# Substitutions in a nanobody against a nucleotidyltransferase domain protein

The target was the polymerase beta nucleotidyltransferase domain-containing protein from a Clostridiales bacterium.

Target sequence: MPFKHGVDEEWKQRLEGEIERMKSIFPTMGIQKALLFGSAARGDVTESSDIDLILIKDTEARFLDRLEEALAALEPRVDLDVLVYTPEEFEELVRTRPFFERALKEGRVLYEA

Starting nanobody, numbered sequentially along the chain: QVQLQESGGGLVQAGGSLRLSCTVSGRTSLVRILGWFRQAAGKGREFVAAMNWYSGSTYHTDSVKGRFTISKDSAKNTMYLQMNSLKPEDTAVYYCAHSPFRSRRYDPENYYNWGQGTQVTVSS

In silico complex, binder last:
């Protein structure tokens, strides 16, 4: 059945299609884990949703260089933010920052090597 | 680096129109959000409008909604701000700016690269 507005279902289908596309790319990126966090992890997908894709990768690259590499590989087609941390950085952020603690507890695991 | 160059500013009478351009070059794979900010004399930079470069989503502050339209020409790597029904309170230096993140797009502190700015002056 169509939703009341139709836009939320269209955005949800677009997001799920994008997730499936990105899953086919994750194995080539040298990442250990990919987490989807925000309203998409809770199933509340709208055009205004805040959505984060957190990638865990053992890397020596600087923060923005990691981001450029990830964006070039994924070329995201929906409104989401990409964040790239090493395992050590992520563990420290989870310990010290509520956002990352919630991301670990509530996030949807899309990929794990 | 992402590099930004504004153009199209000038003097215009109240009620008039002006189109600003922001040309993007350099590390363009980092470009996710391009924003327009403005700074009136003696004030801080305030958010005007932004767009997600790939998705095409646009965002406007309430005071310009319906009067200003943001758009792009991907072939020219250029974002535009079409400003209609201009008012004296729109007088400011207008800056384009870049962020690799869509969150907190209203906050100038989340933008990584800025143009030099272009002056818009609206006379009564």
């Amino acid at each position: 059945m169509p939703f009341k507005h139709g836009v939320d279902e269209e955005w949800k289908q677009r997001l799920e299609g994008e997730i499936e596309r990105m899953k086919s790319i994750f194995p080539t990126m040298g990442i250990q884990k990919a987490l989807l966090f925000g309203s998409a992890a809770r199933g509340d997908v709208t055009e205004s949703s805040d959505i984060d894709l957190i990638l865990i990768k053992d890397t020596e690259a600087r923060f923005l260089d990691r981001l450029e590499e990830a964006l070039a590989a994924l070329e995201p087609r929906v409104d989401l933010d990409v964040l790239v941390y090493t395992p050590e950085e992520f563990e420290e952020l989870v310990r010290t920052r509520p956002f990352f603690e919630r991301a670990l507890k509530e996030g949807r695991v899309l990929y794990e090597a | 680096q992402v590099q930004l160059q504004e153009s199209g500013g000038g003097l215009v009478q109240a009620g008039g129109s002006l189109r600003l351009s922001c040309t993007v070059s350099g590390r363009t794979s980092l470009v996710r959000i391009l924003g327009w900010f403005r700074q009136a004399a003696g004030k801080g930079r305030e958010f005007v409008a932004a767009m997600n470069w790939y998705s095409g989503s646009t965002y406007h502050t309430d005071s310009v909604k319906g009067r200003f339209t943001i758009s792009k020409d991907s072939a020219k790597n250029t974002m535009y701000l079409q400003m209609n029904s201009l008012k004296p309170e729109d007088t400011a230096v207008y800056y384009c700016a870049h962020s690799p993140f869509r969150s907190r797009r209203y906050d100038p502190e989340n933008y990584y690269n800025w143009g030099q700015g272009t002056q818009v002056t609206v006379s009564s």

All structures and changes in binding described here were computed, not measured.

## The target helix and the loop around D79

Trial 1 made the CDR1 substitutions R27Y/L30W, and predicted binding was weaker than for the template (the best design so far, here the starting nanobody). Binder R27 had formed salt bridges with D65 and E68 on a target helix, while binder L30 lay against L67 and E68 of that helix. The variant could not be placed reliably, so lost charge and added bulk were only possible explanations.

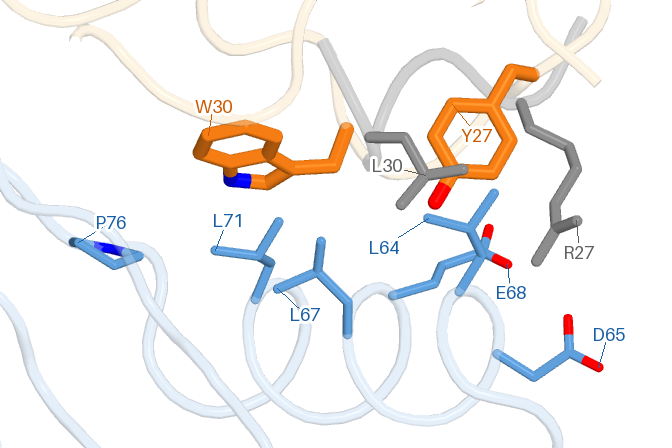
R27Y/L30W laid onto the template's pose near target D65, L67 and E68, with old side chains gray, new ones orange and target residues blue. These views use one predicted model apiece and draw its polar contacts as dashes; the description keeps to bonds found in a majority of the models.

In trial 2, modelling suggested that N52D/Y54T in CDR2 hindered recognition of the target. Binder N52 had hydrogen-bonded to D79 in a target loop, whereas binder Y54 only grazed target P76. No dependable pose emerged. An aspartate facing D79 might repel it, though the two substitutions were not tested apart.

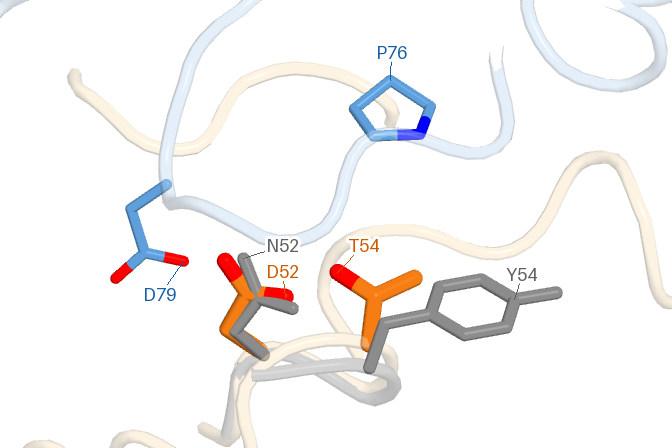
N52D/Y54T overlaid on the template's pose beside target P76 and D79.

With L30Y alone in trial 3, the binder was expected to bind less well. The leucine had rested on target L67 and E68, and the tyrosine had no clear placement. A rigid ring with a polar tip may have fitted that patch poorly.

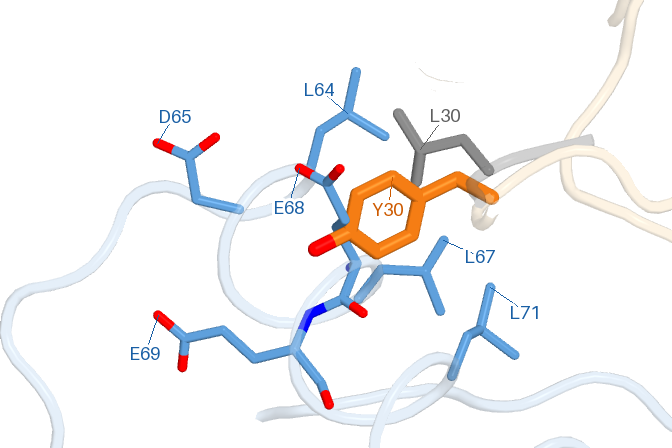
L30Y superimposed on the template's pose near target L67, E68 and L71.

Trial 4 assessed L30R, which underperformed the template in the prediction. Arginine could in principle pair with target E68, but no trustworthy pose supported this. Together with the tyrosine result, this suggested that position 30 needed a compact hydrocarbon against target L67.

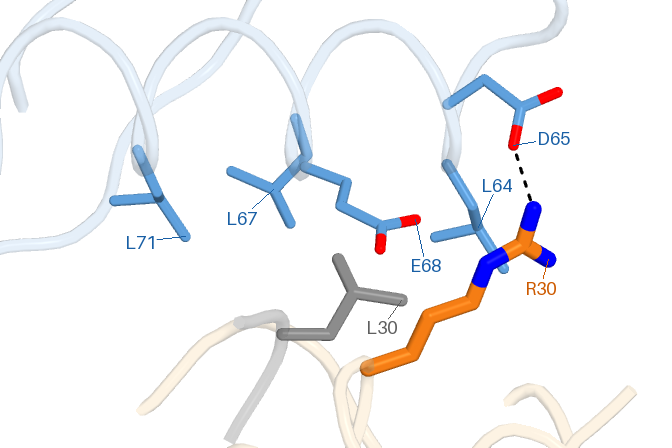
L30R beside target D65, L67 and E68.

Computed binding strength for R27D/L30R/Y112R, in trial 5, seemed lower than for the template. Position 27 now carried an acid where arginine had paired with target D65 and E68. Charges also replaced binder L30 and CDR3 residue Y112, which had covered target L67 and L64 respectively. The pose was uncertain, and any of these changes could have contributed.

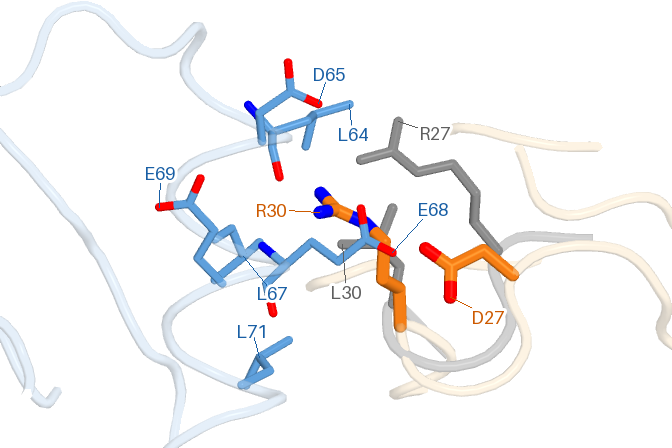
R27D and L30R laid onto the template's pose near target D65, L67 and E68.

## CDR2, CDR3 and R32 along the target helix, loop and strand

Modelling of trial 6 suggested that S55Y/P100Y enhanced recognition. In CDR2, Y55 gave up the serine's hydrogen bond to target D79 and lay against target W11, V78 and D79. In CDR3, proline had touched only target L67, whereas Y100 spread over L64, L67, E68 and L71 and hydrogen-bonded to E68.

Binder Y54 also reached target R77, although binder R27 lost its salt bridge to D65 and binder L30 lost contact with L67. Broader hydrophobic burial may have outweighed these losses, but this trial alone could not apportion the credit. The variant became the template.

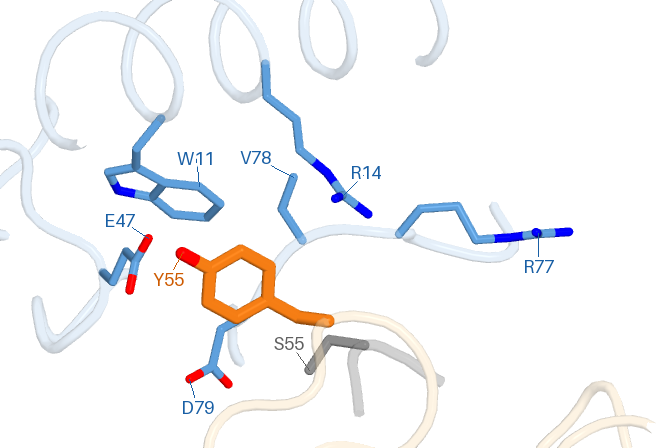
S55Y among target W11, V78 and D79.

With R102K in CDR3, the binder in trial 7 was predicted to bind worse. The arginine had formed salt bridges with target D50 and D79 and hydrogen bonds to the backbone of target S49 and D79. Lysine keeps the charge but lacks arginine's broad, flat array of hydrogen-bond donors. Its placement was unresolved, but charge alone appeared insufficient here.

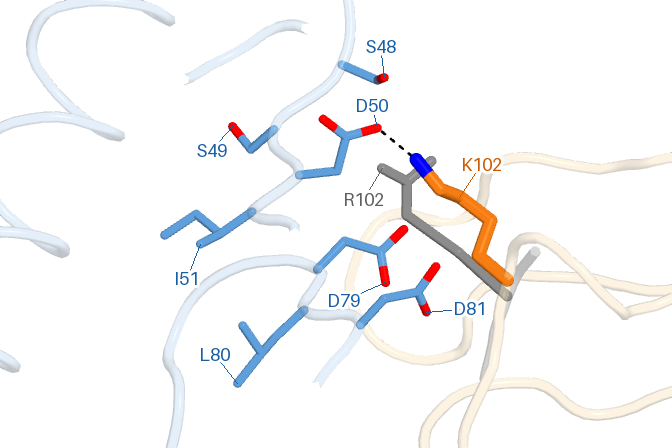
R102K near target S49, D50, D79 and D81.

Trial 8 tested R32I in CDR1, and predicted binding fell short of the template's. The arginine had touched target L71 and P76 while hydrogen-bonding to the backbone of P76 and L80. No reliable pose was obtained, but a short, nonpolar isoleucine presumably could not do both jobs.

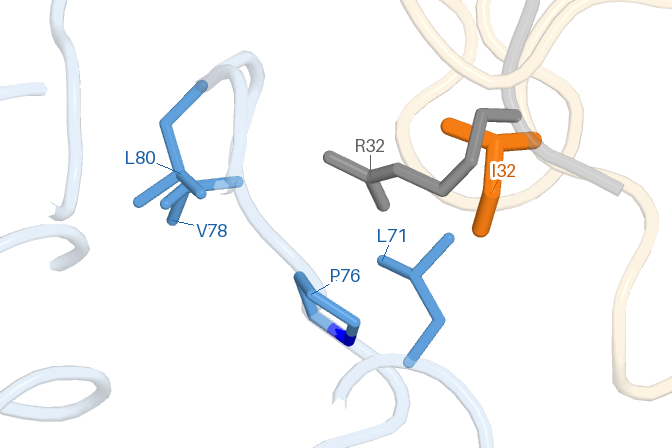
R32I beside target L71, P76 and L80.

In trial 9, modelled binding strength for Y54R/Y55R/Y59F was below the template's. Binder Y54 had leaned on target R77, binder Y55 on target W11, V78 and D79, and binder Y59 had hydrogen-bonded to D79. Arginines near R77 might be repelled, and phenylalanine lacks tyrosine's hydroxyl. With several CDR2 changes and no settled pose, the cause remained open.

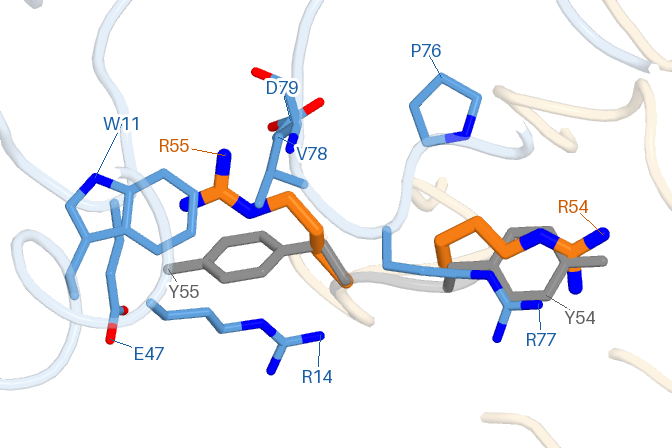
Y54R and Y55R overlaid on the template's pose near target W11, R77 and D79.

The model suggested that Y55S, in trial 10, improved recognition. The restored serine traded the ring's packing for side-chain and backbone hydrogen bonds to target D79. Binder Y54 gained a backbone hydrogen bond to D79 and contact with target V78, and binder S29 reached target E75. Binder L30 left E68, while binder R32 and N52 lost their hydrogen bonds to L80 and D79 respectively.

A small polar residue seemed to suit the target aspartate better than a large ring. This variant became the template. It differed from the start only by P100Y, which pointed to that substitution as the source of the gain in trial 6.

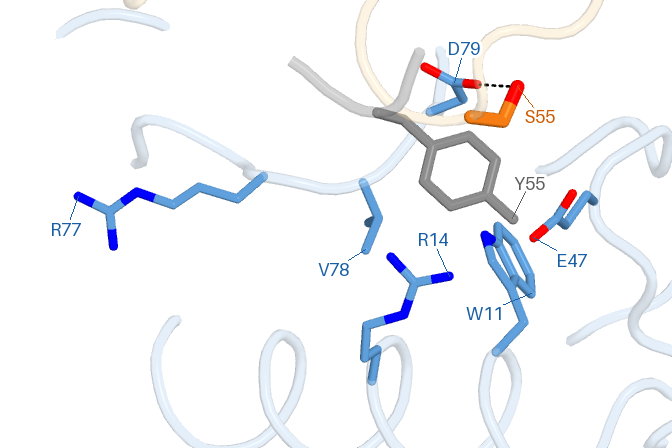
Y55S beside target W11, V78 and D79.

With R32H in trial 11, the binder was expected to bind far worse. In this template, binder R32 touched target L71 and P76 and hydrogen-bonded to the P76 backbone. Histidine is shorter and usually uncharged, and like isoleucine it gave no dependable pose. Both results suggested a need for arginine's reach.

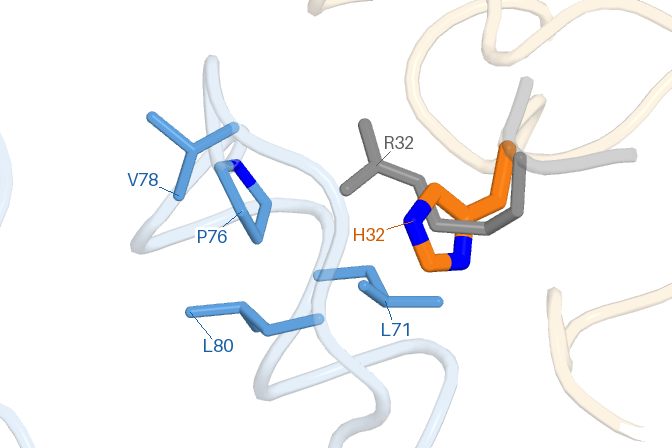
R32H near target L71, P76, V78 and L80.

## The target's hydrophobic patch and its borders

Trial 12 assessed Y100R/F101W/Y112D, which trailed the template by a large predicted margin. These CDR3 rings had covered a hydrophobic patch: Y100 on target L64, L67 and L71, F101 on target F63, L67 and L83, and Y112 on target L64. The variant's pose was unclear. Charges probably suited this surface poorly, and the larger tryptophan may have crowded it.

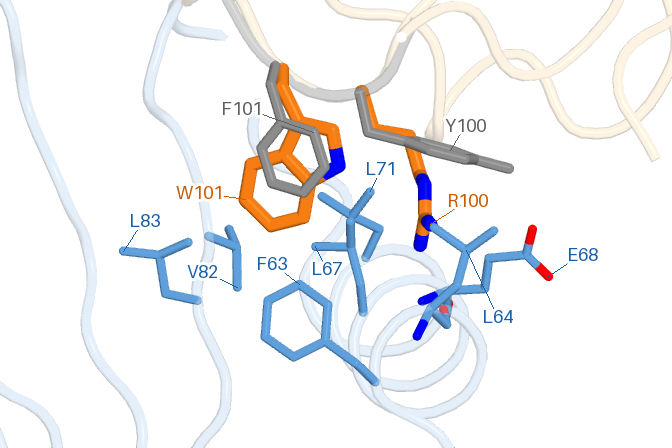
Y100R and F101W laid onto the template's pose near target F63, L64, L67 and L83.

Predicted binding strength for S29L/Y54I/Y100P, in trial 13, was higher than for the template. Binder S29 had touched target E75, whereas L29 settled against E68 and A72 on the helix. Binder I54 kept contact with target R77 but lost those with V78 and D79, and P100 again touched only target L67. Binder R27 regained salt bridges to D65 and E68, while binder L30 and R32 lost contact with L71 and P76 respectively.

The variant was carried forward. It differed from the start only by S29L/Y54I, so that pair appeared more useful than P100Y alone, perhaps through added nonpolar contact at position 29.

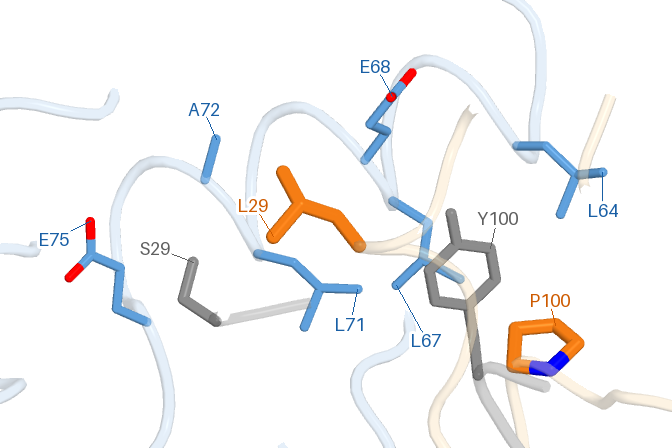
S29L and Y100P along target L67, E68, A72 and E75.

In trial 14, modelling suggested that L30K greatly hindered recognition. Leucine had again been resting on target L67 and E68, and the lysine variant could not be positioned with confidence. As with arginine, a nearby target acid apparently did not compensate for losing the leucine's fit.

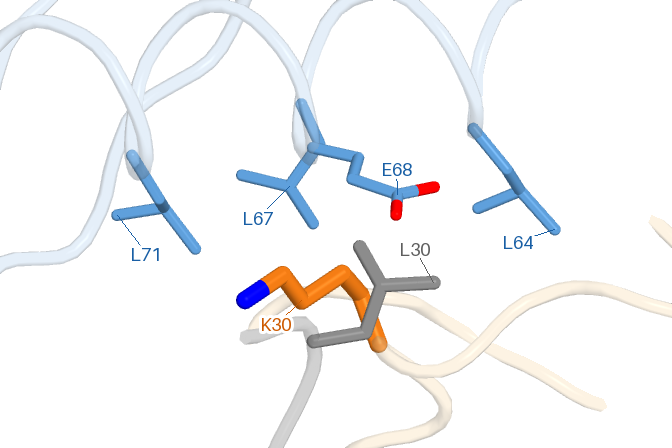
L30K beside target L64, L67, E68 and L71.

With N52I/F101R in trial 15, the binder was predicted to bind less well. Binder I52 touched target D79, as the asparagine had. Binder R101 kept contact with D81 and L83 on the target strand and added a salt bridge to D81, but no longer reached target F63 or L67. The ion pair may not have repaid the lost hydrophobic packing, although N52I could also have contributed.

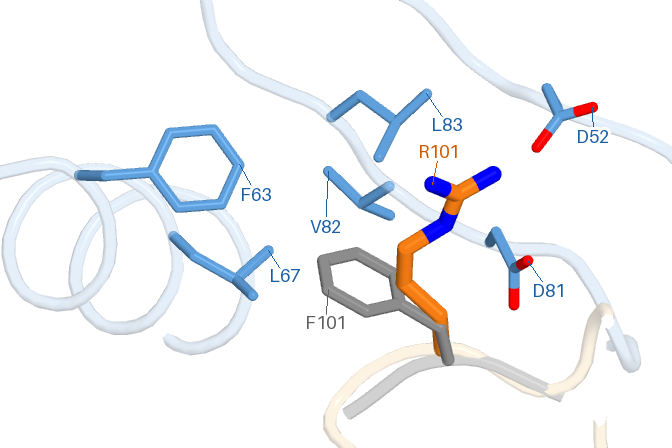
F101R among target F63, L67, D81 and L83.

Trial 16 tested V31G in CDR1, and the binder performed far below the template in the model. The valine had no persistent target contact and the variant had no reliable pose, so contacts did not explain the result. Glycine might have loosened the loop that presents binder L30 and R32.

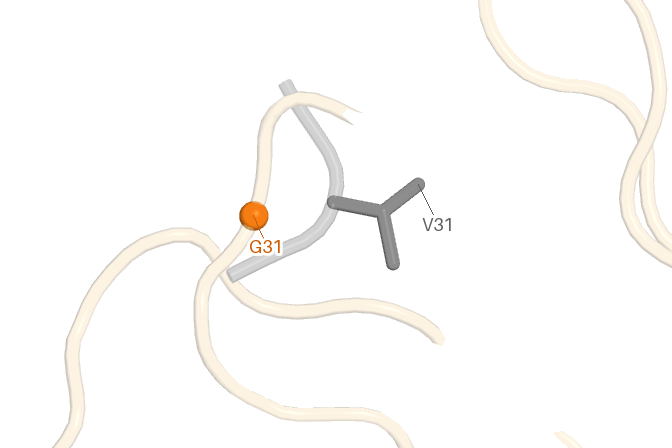
V31G superimposed on the template's pose, with no target residue close enough to be drawn.

## CDR3 and the target strand at D81

In trial 17, computed binding strength for L29V/R102V exceeded the template's. Binder V29 kept contact with target E68 and A72 and added L71. Binder V102 lost arginine's salt bridge to target D81 and its hydrogen bond to the D79 backbone, but still touched D79 and kept its own backbone hydrogen bond to D81. Binder R32 gained contact with target P76 and a hydrogen bond to the V78 backbone. At target D79, binder N52 exchanged packing for a hydrogen bond, while binder S55 lost one.

Valine favors an extended backbone, which might explain why it was accommodated beside the target strand when flexible lysine was not. Neither substitution was isolated, however. Both entered the template.

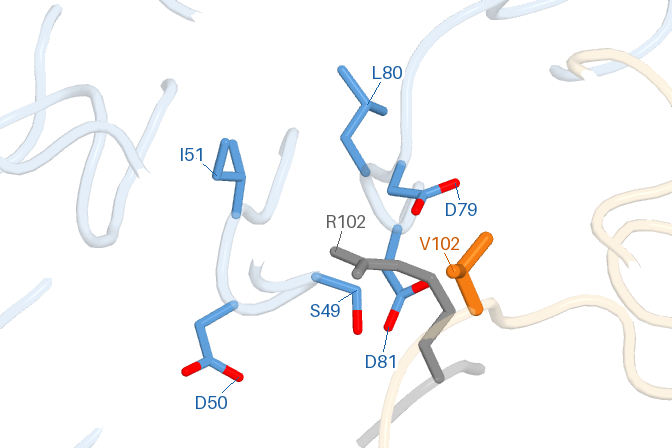
R102V near target S49, D79 and D81.

Modelling of trial 18 suggested that F101L/S103G severely impaired recognition. Binder L101 touched only target D81, losing F63, L67 and L83. Binder G103 kept the backbone hydrogen bond to D81 but lacked the one from serine's hydroxyl. New salt bridges from binder R104 to target D52 and D81 apparently could not offset the combined losses.

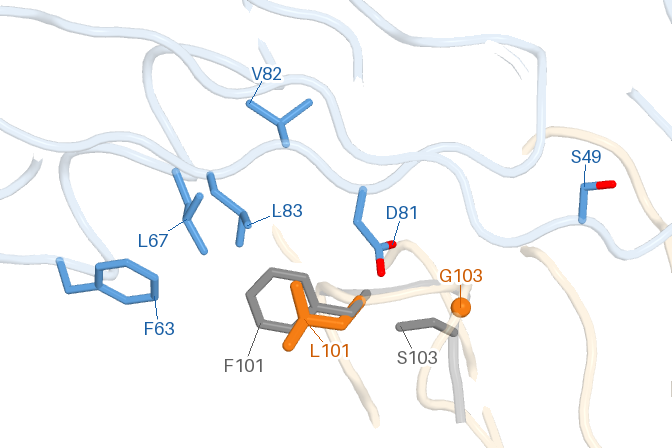
F101L/S103G beside target F63, L67, D81 and L83.

With S103K/Y112F in trial 19, the binder was expected to bind worse. Binder K103 kept the backbone hydrogen bond to target D81 and lost the side-chain one, instead touching D79 and D81 and bonding to the backbone of target E47 and S49. Binder F112 retained target L64 and added F63. These added contacts did not explain the decline, though losing serine's hydrogen bond may have mattered.

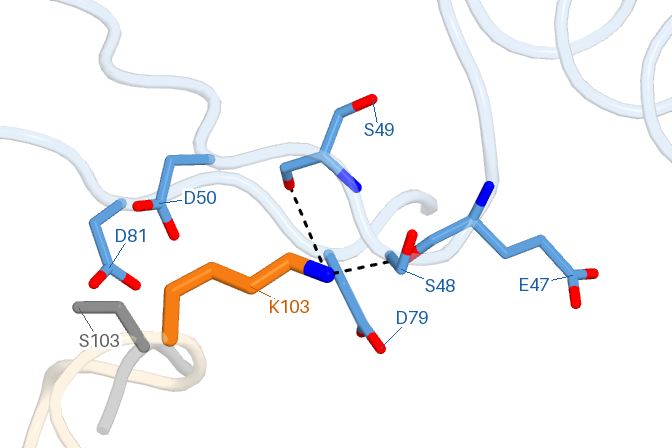
S103K near target E47, S49, D79 and D81.

## The whole interface

The best design came from trial 17. It carried S29V/Y54I/R102V relative to the start, was predicted to bind far better, and had a confidently modelled interface.

Final sequence: QVQLQESGGGLVQAGGSLRLSCTVSGRTVLVRILGWFRQAAGKGREFVAAMNWISGSTYHTDSVKGRFTISKDSAKNTMYLQMNSLKPEDTAVYYCAHSPFVSRRYDPENYYNWGQGTQVTVSS

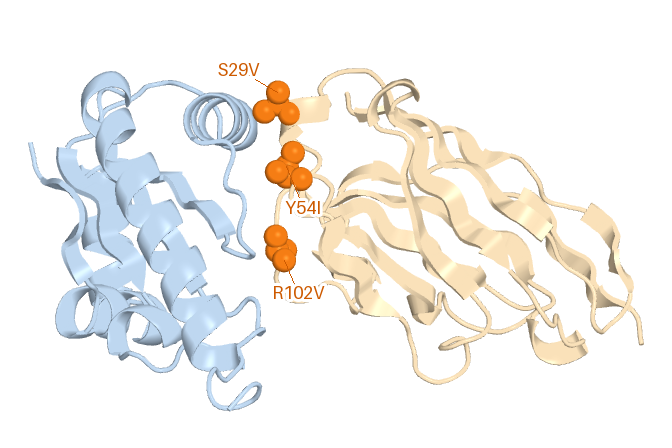
The final complex, with the target pale blue, the binder pale orange and side chains that differ from the start as orange spheres.

The predictions favored well-fitted nonpolar side chains against the target helix and its hydrophobic patch. Binder L30 lay on target L67 and E68, and binder F101 spanned target F63, L67 and L83, supported by binder P100 and Y112. Aliphatic residues at binder positions 29 and 54 also featured in the best designs, though only through combined substitutions.

The polar contacts they favored were specific. Binder R27 paired with target D65 and E68, binder R32 reached the target loop's backbone, and binder N52 and Y59 hydrogen-bonded to target D79, with serine preferred over tyrosine at nearby position 55. Binder V102 and S103 held target D81 through their backbones and the serine hydroxyl.

Single substitutions argued against tyrosine or a positive charge at binder position 30, glycine at 31, shorter side chains at 32 and lysine at 102. Combined substitutions argued more tentatively against replacing binder F101 or S103, and against trading hydrophobic coverage for new salt bridges.